The target is a GP-PDE domain-containing protein from an Actinomycetes bacterium.

Target sequence, possibly a single domain: MLDWRAPVLENARKASELGLQAIHPHFLTVDQAVMDQAHAWGLAVNVWTVNKAEDINSMLDMGADTIITDDPALGLQELAKRS

Starting nanobody, numbered sequentially rather than by an antibody scheme: QVQLVESGGGLVQAGGSLRLSCAASGRTESFLLMGWFRQAQGKEREFVATILLNRNTLYYTNSVKGRFTISRDDATNTVYLQMNSLKPEDTAIYYCAAAKPNEGHSYDDPDDFDYWGQGTQVTVSS

Predicted complex (target, then binder):
């Protein structure tokens, strides 16, 4: 019963076929399987809108390429901790 | 066509435990989030706990962390809230809620949830 993946994966497949460089899914719709498949198709994954430290770190752990956030200071703080 | 039915509420002494159940029926395969909100008398509904179904990520409001546990049983489309170390301030009507994916969705804003149960009363006495 994993229907929520199908729209994100279909959009990623289309983006790859059109030669686009990235997808911009809502962060709640992305899991490791979606992340891995998009990367296998050569796409960056730029997630939005990630405003809590726990969620920022979860997306970075999965391999998100860009975190789009309303709180850039928090985002930079969380990135600094991971160096 | 979607129905959420809560059960397990009641009267319990402070320090006690209750387990709430929410049985979901109908076309539930598109749910991204399920969980629990509560509304105390004279207050707005507030986030308690939700589970993000694609990643099994559990979210809790700060006042219940360490005391409440959300879980699910996919085979029966049922979500549970185990409530331990209950306090009088936990007294409220507890609502089960579910959400489909959409743009701008949150895991903790009741306005972003599409389906709601009728609620079950939890009363914690001292």
């Amino acid at each position: 019963m994993l229907d929520w993946r199908a729209p994100v994966l279909e959009n990623a497949r289309k983006a790859s076929e059109l030669g686009l460089q990235a997808i911009h899914p809502h962060f709640l719709t992305v899991d490791q399987a979606v992340m891995d498949q998009a990367h296998a198709w050569g796409l960056a994954v730029n997630v939005w809108t990630v405003n809590k430290a726990e969620d920022i770190n979860s997306m970075l752990d999965m391999g998100a390429d860009t975190i789009i956030t309303d709180d850039p200071a928090l985002g930079l703080q969380e990135l600094a901790k991971r160096s | 066509q979607v129905q959420l039915v809560e059960s397990g509420g009641g009267l319990v002494q402070a320090g006690g435990s209750l387990r709430l159940s929410c049985a979901a029926s109908g076309r539930t395969e598109s749910f991204l989030l399920m969980g629990w909100f509560r509304q105390a008398q004279g207050k707005e509904r507030e986030f308690v706990a939700t589970i993000l179904l694609n990643r099994n990520t559990l979210y809790y409001t700060n006042s219940v962390k360490g005391r409440f546990t959300i879980s699910r049983d996919d085979a029966t489309n049922t979500v549970y809230l185990q409530m331990n170390s209950l306090k009088p301030e936990d007294t409220a009507i507890y609502y089960c809620a579910a959400a489909k994916p959409n743009e701008g969705h949150s895991y903790d804003d009741p306005d972003d949830f599409d389906y709601w149960g009728q609620g079950t009363q939890v009363t914690v006495s001292s």

All structures and binding effects are model predictions, and experiments might show otherwise.

## Step 1: E29N

Here E29N is examined, which removes a negative charge from CDR1. The starting design has no reliable placement on the target, so the contacts of its Glu29 are unknown. Predicted binding is essentially unaffected. The variant is no easier to place, and the parent is kept.

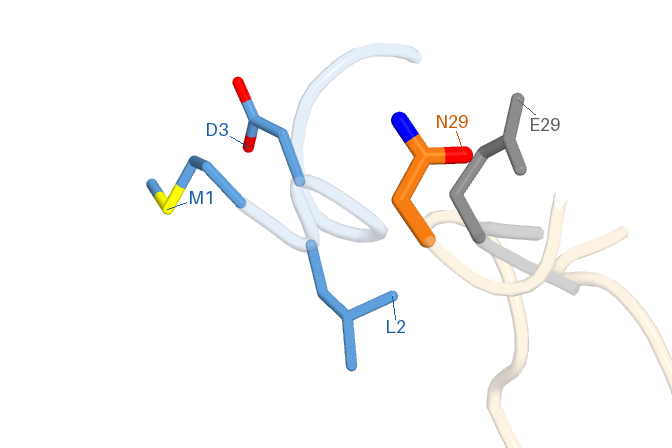
E29N near target Met1, Leu2 and Asp3, with the old side chain gray, the new one orange and target residues blue. Throughout, dashed lines are the polar contacts of just the one model drawn; the text goes by what most predictions agree on, which may be fewer bonds.

## Step 2: L53T

L53T gives CDR2 a smaller, polar residue in place of Leu53, whose partners are likewise unknown. As for binding, the variant is predicted to hold the target much as the parent does. Its placement remains uncertain, and it is set aside.

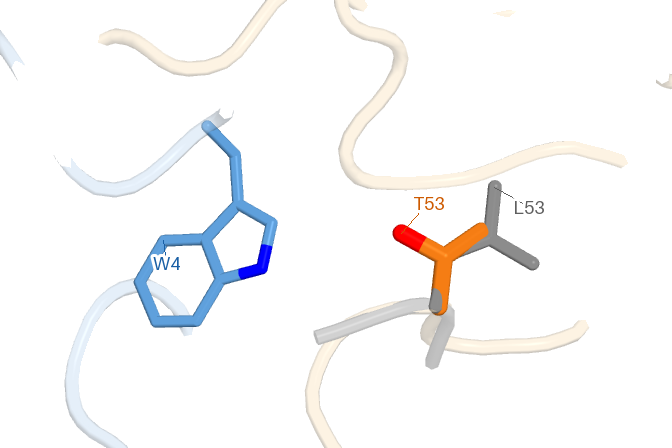
L53T beside target Trp4.

## Step 3: Y107W

Y107W enlarges the aromatic side chain of CDR3 Tyr107, which has no assignable contacts. With it in place, modelled binding stays about level. No defined interface emerges, and tyrosine is retained.

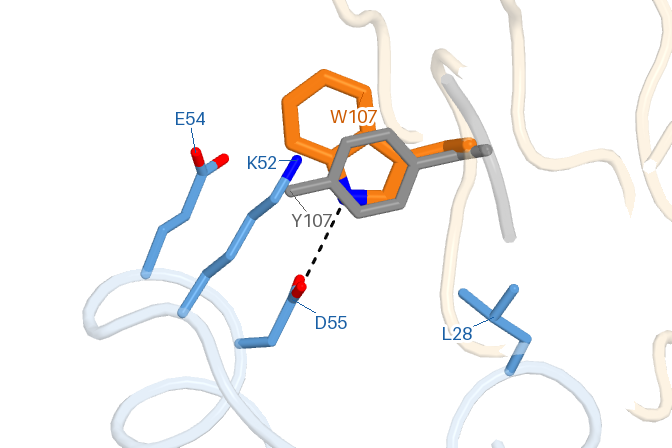
Y107W with target Leu28, Lys52, Glu54 and Asp55.

## Step 4: Y107K

Y107K exchanges the same tyrosine for a flexible, positively charged residue. The variant is set against the parent, and its predicted binding is found to be inferior. Neither can be placed reliably, but the tolerance of tryptophan suggests that this position prefers a ring to a cation.

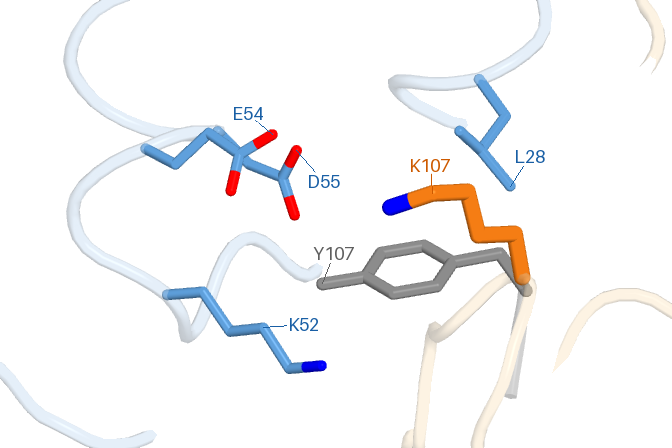
Y107K with target Leu28, Lys52, Glu54 and Asp55.

## Step 5: H105M

H105M replaces CDR3 His105, also without assignable contacts, with a flexible nonpolar residue. With it applied, binding is predicted to be greatly enhanced, and the variant becomes the parent.

A well-defined complex now appears. Binder Met105 lies against target His26 and Leu28, and its backbone hydrogen-bonds to that histidine. Since the backbone could offer this bond with either residue, the gain probably comes from methionine fitting the ring and the leucine better than a rigid, polar imidazole does.

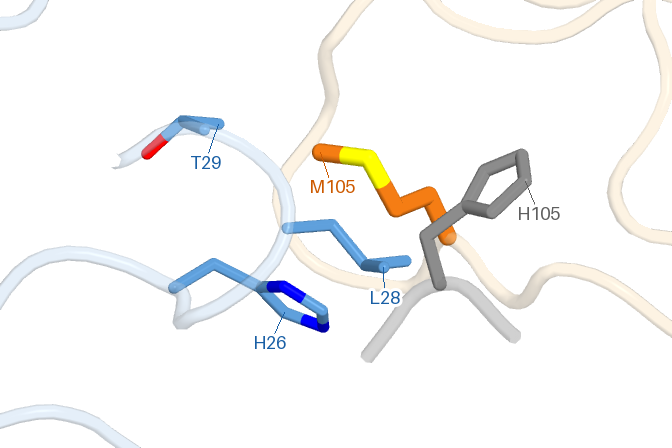
H105M with target His26, Leu28 and Thr29.

## Step 6: N54T+R55I+S106R

In the parent, CDR2 Asn54 rests on target Trp4 and hydrogen-bonds to the backbone of target Leu28. Its neighbour Arg55 bonds to the target backbone at Phe27 and Val30 and lies against target Asp31 and Met62, while CDR3 Ser106 only grazes target Leu28. The N54T+R55I+S106R variant shows much poorer predicted binding and is dropped. The complex loses its definition, plausibly because CDR2 gives up its hydrogen bonds, although this step cannot apportion the loss.

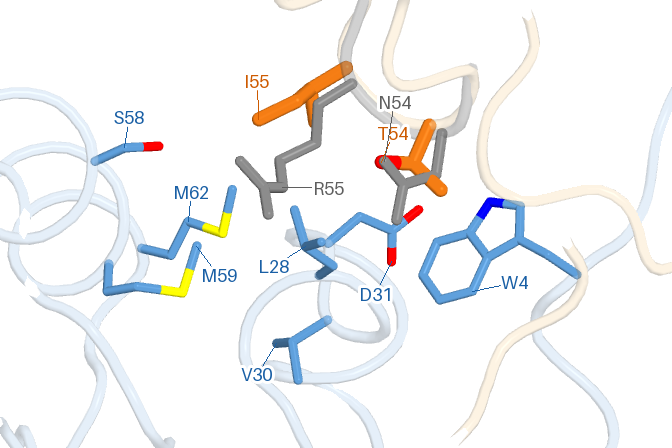
R55I and N54T amid target residues including Trp4, Leu28, Val30 and Asp31.

## Step 7: R55I

Here R55I is examined alone, removing the arginine that reaches the backbone of target Phe27 and Val30. Predicted binding is sharply diminished, and no dependable placement remains. The isoleucine side chain cannot donate hydrogen bonds, so this parent appears to rely on those of its arginine.

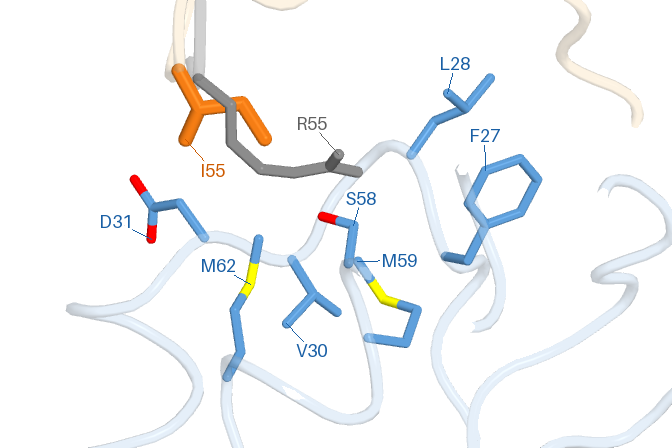
R55I laid onto the parent's pose, near target Phe27, Val30, Asp31 and Met62.

## Step 8: E29N+N54T+S106R

This combination spares binder Arg55 but alters Asn54, the partner of target Trp4 and Leu28. It also changes the peripheral binder residues Ser106 and Glu29, the latter brushing target Leu2, Asp3 and Trp4. The variant is expected to bind far more loosely than the parent. Its contacts cannot be resolved, so keeping the arginine is apparently not enough.

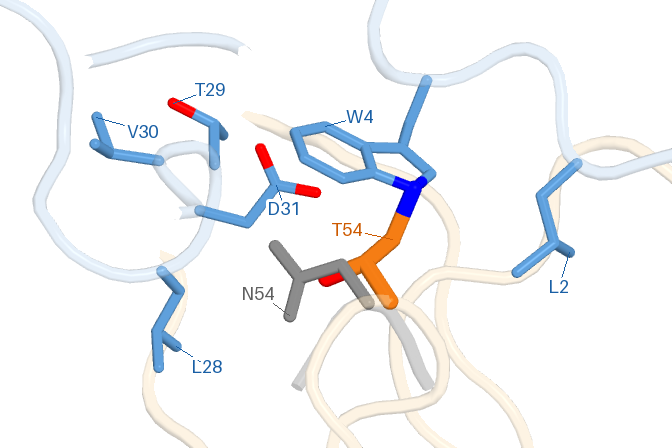
N54T with target Leu2, Trp4 and Leu28 to Asp31.

## Step 9: E29N+N54T+R55I

Both CDR2 residues that bond to the target backbone between Phe27 and Val30 are replaced, along with the binder's lightly engaged Glu29. With E29N+N54T+R55I in place, computed binding falls steeply. No settled interface remains, consistent with the effect of R55I alone.

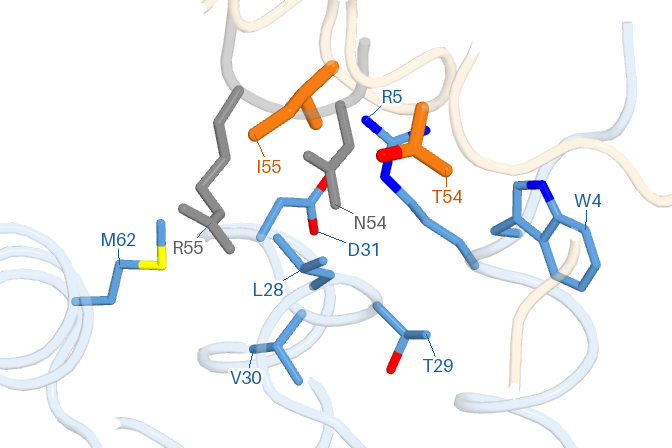
R55I and N54T near target Trp4, Arg5, Leu28 and Asp31.

## Step 10: E29W+R55I+M105Q

Here the binder's marginal Glu29 becomes a bulky tryptophan, its backbone-bonding Arg55 becomes isoleucine, and its Met105, seated on target His26 and Leu28, becomes a polar glutamine. Set against the parent, the variant is far inferior in predicted binding and cannot be positioned with confidence. R55I could account for this by itself, so little follows about the other substitutions.

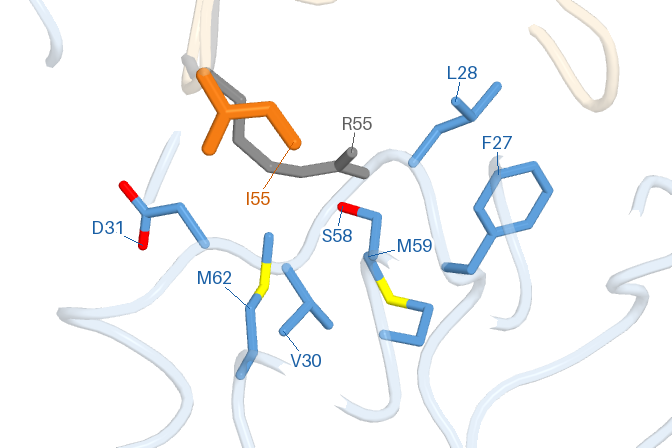
R55I near target Phe27, Val30, Asp31 and Met62.

## Step 11: R27L+E29L+L52I

In CDR1, Arg27 makes no lasting contact and Glu29 only faint ones, whereas CDR2 Leu52 leans on target Leu28. With R27L+E29L+L52I applied, binding is predicted to be greatly reduced, and the interface becomes indeterminate. A β-branched residue may fit poorly against target Leu28, or losing two charges may disturb CDR1; the effects are not separable.

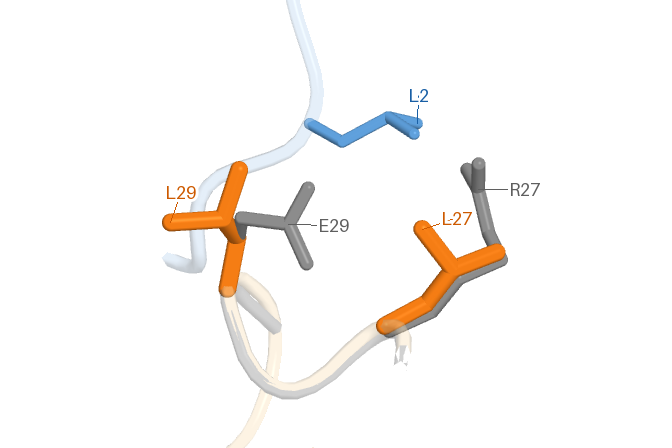
E29L and R27L laid onto the parent's pose, with target Leu2.

## Step 12: N54T

N54T alone shortens the polar reach of the residue that touches target Trp4 and bonds to the backbone of target Leu28. The variant shows much poorer modelled binding and has no clear placement. Threonine probably cannot reproduce the amide's hydrogen bond, and this substitution would suffice to explain step 8.

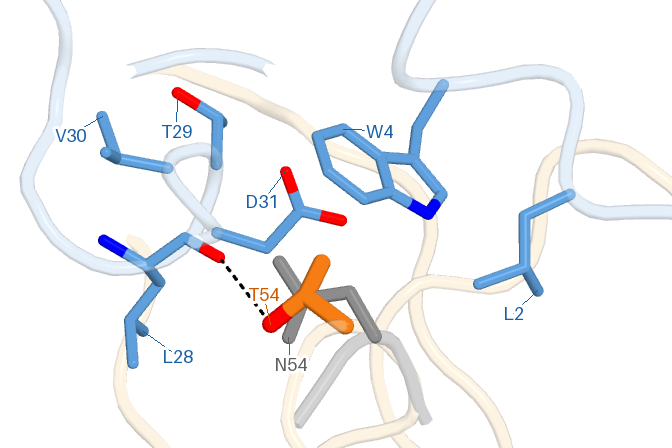
N54T beside target Trp4, Leu28 and Thr29.

## Step 13: L32I

Here L32I is examined, at a CDR1 leucine that nestles against target Trp4, Leu28 and Thr29. Predicted binding is diminished, and the H105M design remains the parent. Binder Ile32 still meets target Trp4 and Thr29 but loses Leu28. As the two residues are isomers, the cost likely reflects shape, with the branch moved closer to the backbone.

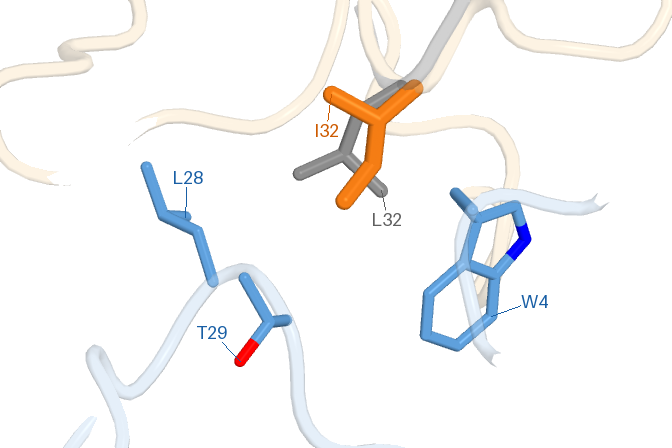
L32I with target Trp4, Leu28 and Thr29.

## Step 14: E29A+L52F+Y107K

These substitutions trim binder Glu29, enlarge binder Leu52 where it meets target Leu28, and replace binder Tyr107, which skims target Leu28, Lys52 and Asp55. The resulting nanobody is predicted to bind far more loosely, with no trustworthy orientation. Phenylalanine may crowd target Leu28, and the new lysine, already unfavourable in step 4, may be repelled by target Lys52.

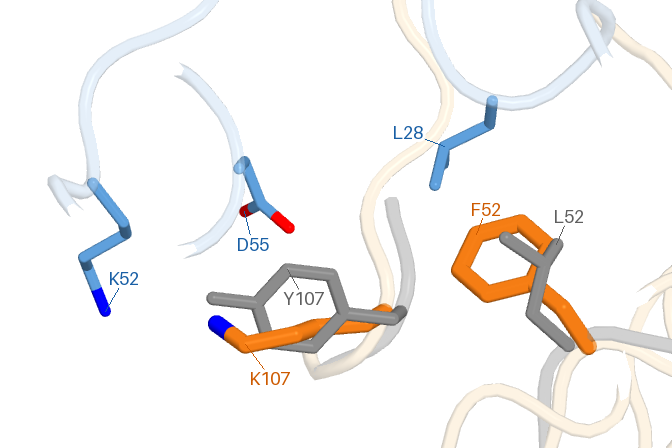
L52F and Y107K laid onto the parent's pose, with target Leu28, Lys52 and Asp55.

## Step 15: L52N+R55I+S106R

The binder residues changed are Leu52, which rests on target Leu28, Arg55, which bonds to the backbone of target Phe27 and Val30, and the marginal Ser106. With L52N+R55I+S106R in place, predicted binding rises, and all three are carried forward.

Binder Asn52 hydrogen-bonds to the backbone of target Leu28, binder Ile55 lies against target Arg5 and Asp31, and binder Arg106 finds no consistent partner. CDR1 also rearranges: Glu29 forms a backbone-to-backbone hydrogen bond with target Leu2, the Ser30 backbone bonds to target Trp4, and Leu33 meets target Leu28. Meanwhile, binder Leu32 leaves target Leu28 and Thr29, and binder Asn54 stops packing against target Trp4.

Because R55I alone is damaging, one or both companions must change its context. Asn52 is the likelier candidate, since it gives CDR2 another hold on the target backbone, but no variant isolates it.

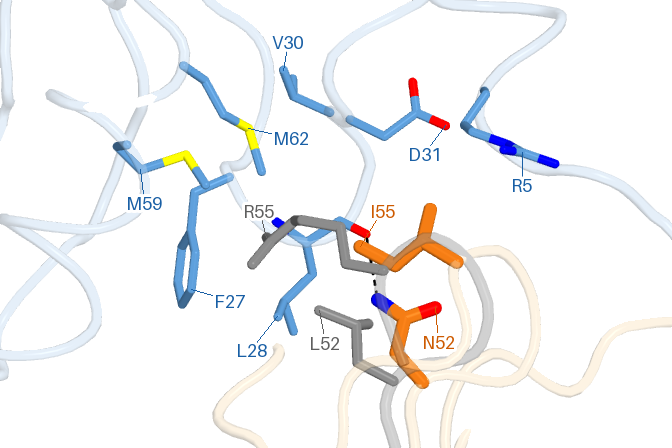
R55I and L52N among target Arg5, Phe27, Leu28, Val30 and Asp31.

## Step 16: L33Y+P101F+Y107F

In the new parent, CDR1 Leu33 contacts target Leu28 and CDR3 Pro101 contacts target Trp4. Binder Tyr107 now lies against target Phe27 and Asp55, hydrogen-bonding to the latter. The L33Y+P101F+Y107F variant is set against this parent, and its computed binding is far inferior, with no well-determined complex. The missing hydroxyl at position 107, added bulk at 33 and loss of proline's rigidity could each contribute.

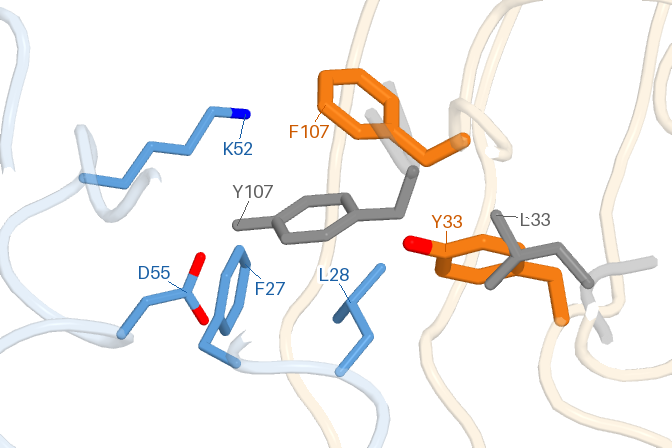
Y107F and L33Y with target Phe27, Leu28, Lys52 and Asp55.

## Step 17: N54T

Binder Asn54 now hydrogen-bonds to the backbone of target Leu2 and Trp4, touches target Asp3, and bonds through its own backbone to target Arg5. With N54T applied, binding is predicted to be enhanced, and the variant becomes the parent.

Binder Thr54 fits against target Trp4 and Arg5, and binder Ile55 gains contact with target Val30. The contrast with step 12 suggests a transfer of roles: once binder Asn52 supplies the bond to target Leu28, position 54 may be free to favour compact packing.

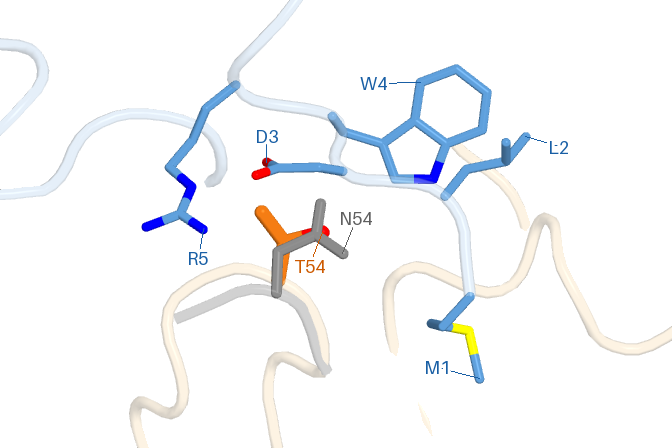
N54T with target Met1 to Arg5.

## Step 18: T54R

T54R puts a long cationic side chain where threonine sits against target Trp4 and Arg5. The variant shows much poorer predicted binding, so threonine stays. No reliable contacts remain; arginine may be too large for the site or be repelled by target Arg5.

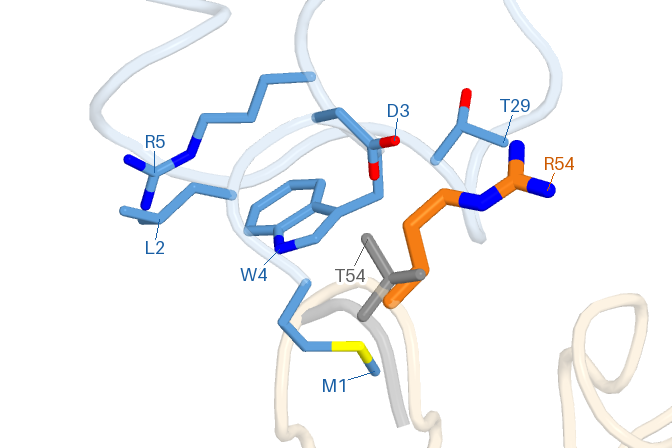
T54R with target Met1 to Arg5 and Thr29.

## Step 19: E29N+A99L+E103D

Here E29N+A99L+E103D is examined. Binder Glu29 pairs its backbone with that of target Leu2, while CDR3 Ala99 and Glu103 have no persistent contacts. Predicted binding is essentially unaffected, and the parent is kept. Binder Asn29 preserves the backbone bond, Leu99 stays unengaged, and Asp103 merely brushes target Trp48, suggesting that these side chains contribute little.

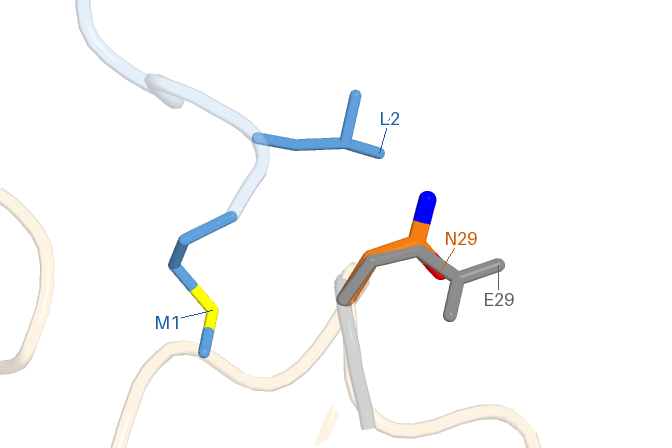
E29N with target Met1 and Leu2.

## The final design and the target's preferences

The best design is that of step 17, which carries L52N+N54T+R55I+H105M+S106R and is predicted to bind far better than the starting nanobody.

Final sequence: QVQLVESGGGLVQAGGSLRLSCAASGRTESFLLMGWFRQAQGKEREFVATINLTINTLYYTNSVKGRFTISRDDATNTVYLQMNSLKPEDTAIYYCAAAKPNEGMRYDDPDDFDYWGQGTQVTVSS

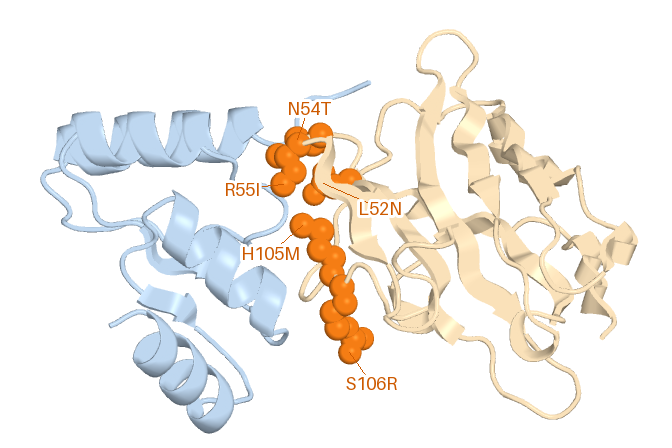
The final complex, with the target pale blue, the binder pale orange and side chains that differ from the start as orange spheres.

The predictions favour a binder that covers target Trp4 and the stretch from His26 to Asp31. In CDR3, they favour a flexible nonpolar methionine at 105, against target His26 and Leu28. In CDR2, they favour a hydrogen-bonding asparagine at 52, a compact threonine at 54 and a hydrophobic isoleucine at 55, taken together. Arg106 accompanies this set without an evident role.

Retained binder residues complete the modelled interface. Leu32 and Pro101 lie against target Trp4, Leu53 against target Met1 and Tyr59 against target Leu28, while Tyr107 offers packing to target Phe27 and a hydrogen bond to target Asp55. Binder Asp108 and framework Lys65 form salt bridges with target Lys52 and Glu54, respectively, though neither is tested by substitution. Binder positions 29 and 30 contribute through their backbones.

The predictions disfavour isoleucine at binder position 32, arginine at 54 and lysine at 107. They also argue against removing CDR2's hydrogen bonds to the target backbone without a replacement: N54T and R55I are each very costly in the design carrying only H105M, yet both belong to the best design, in which Asn52 makes such a bond.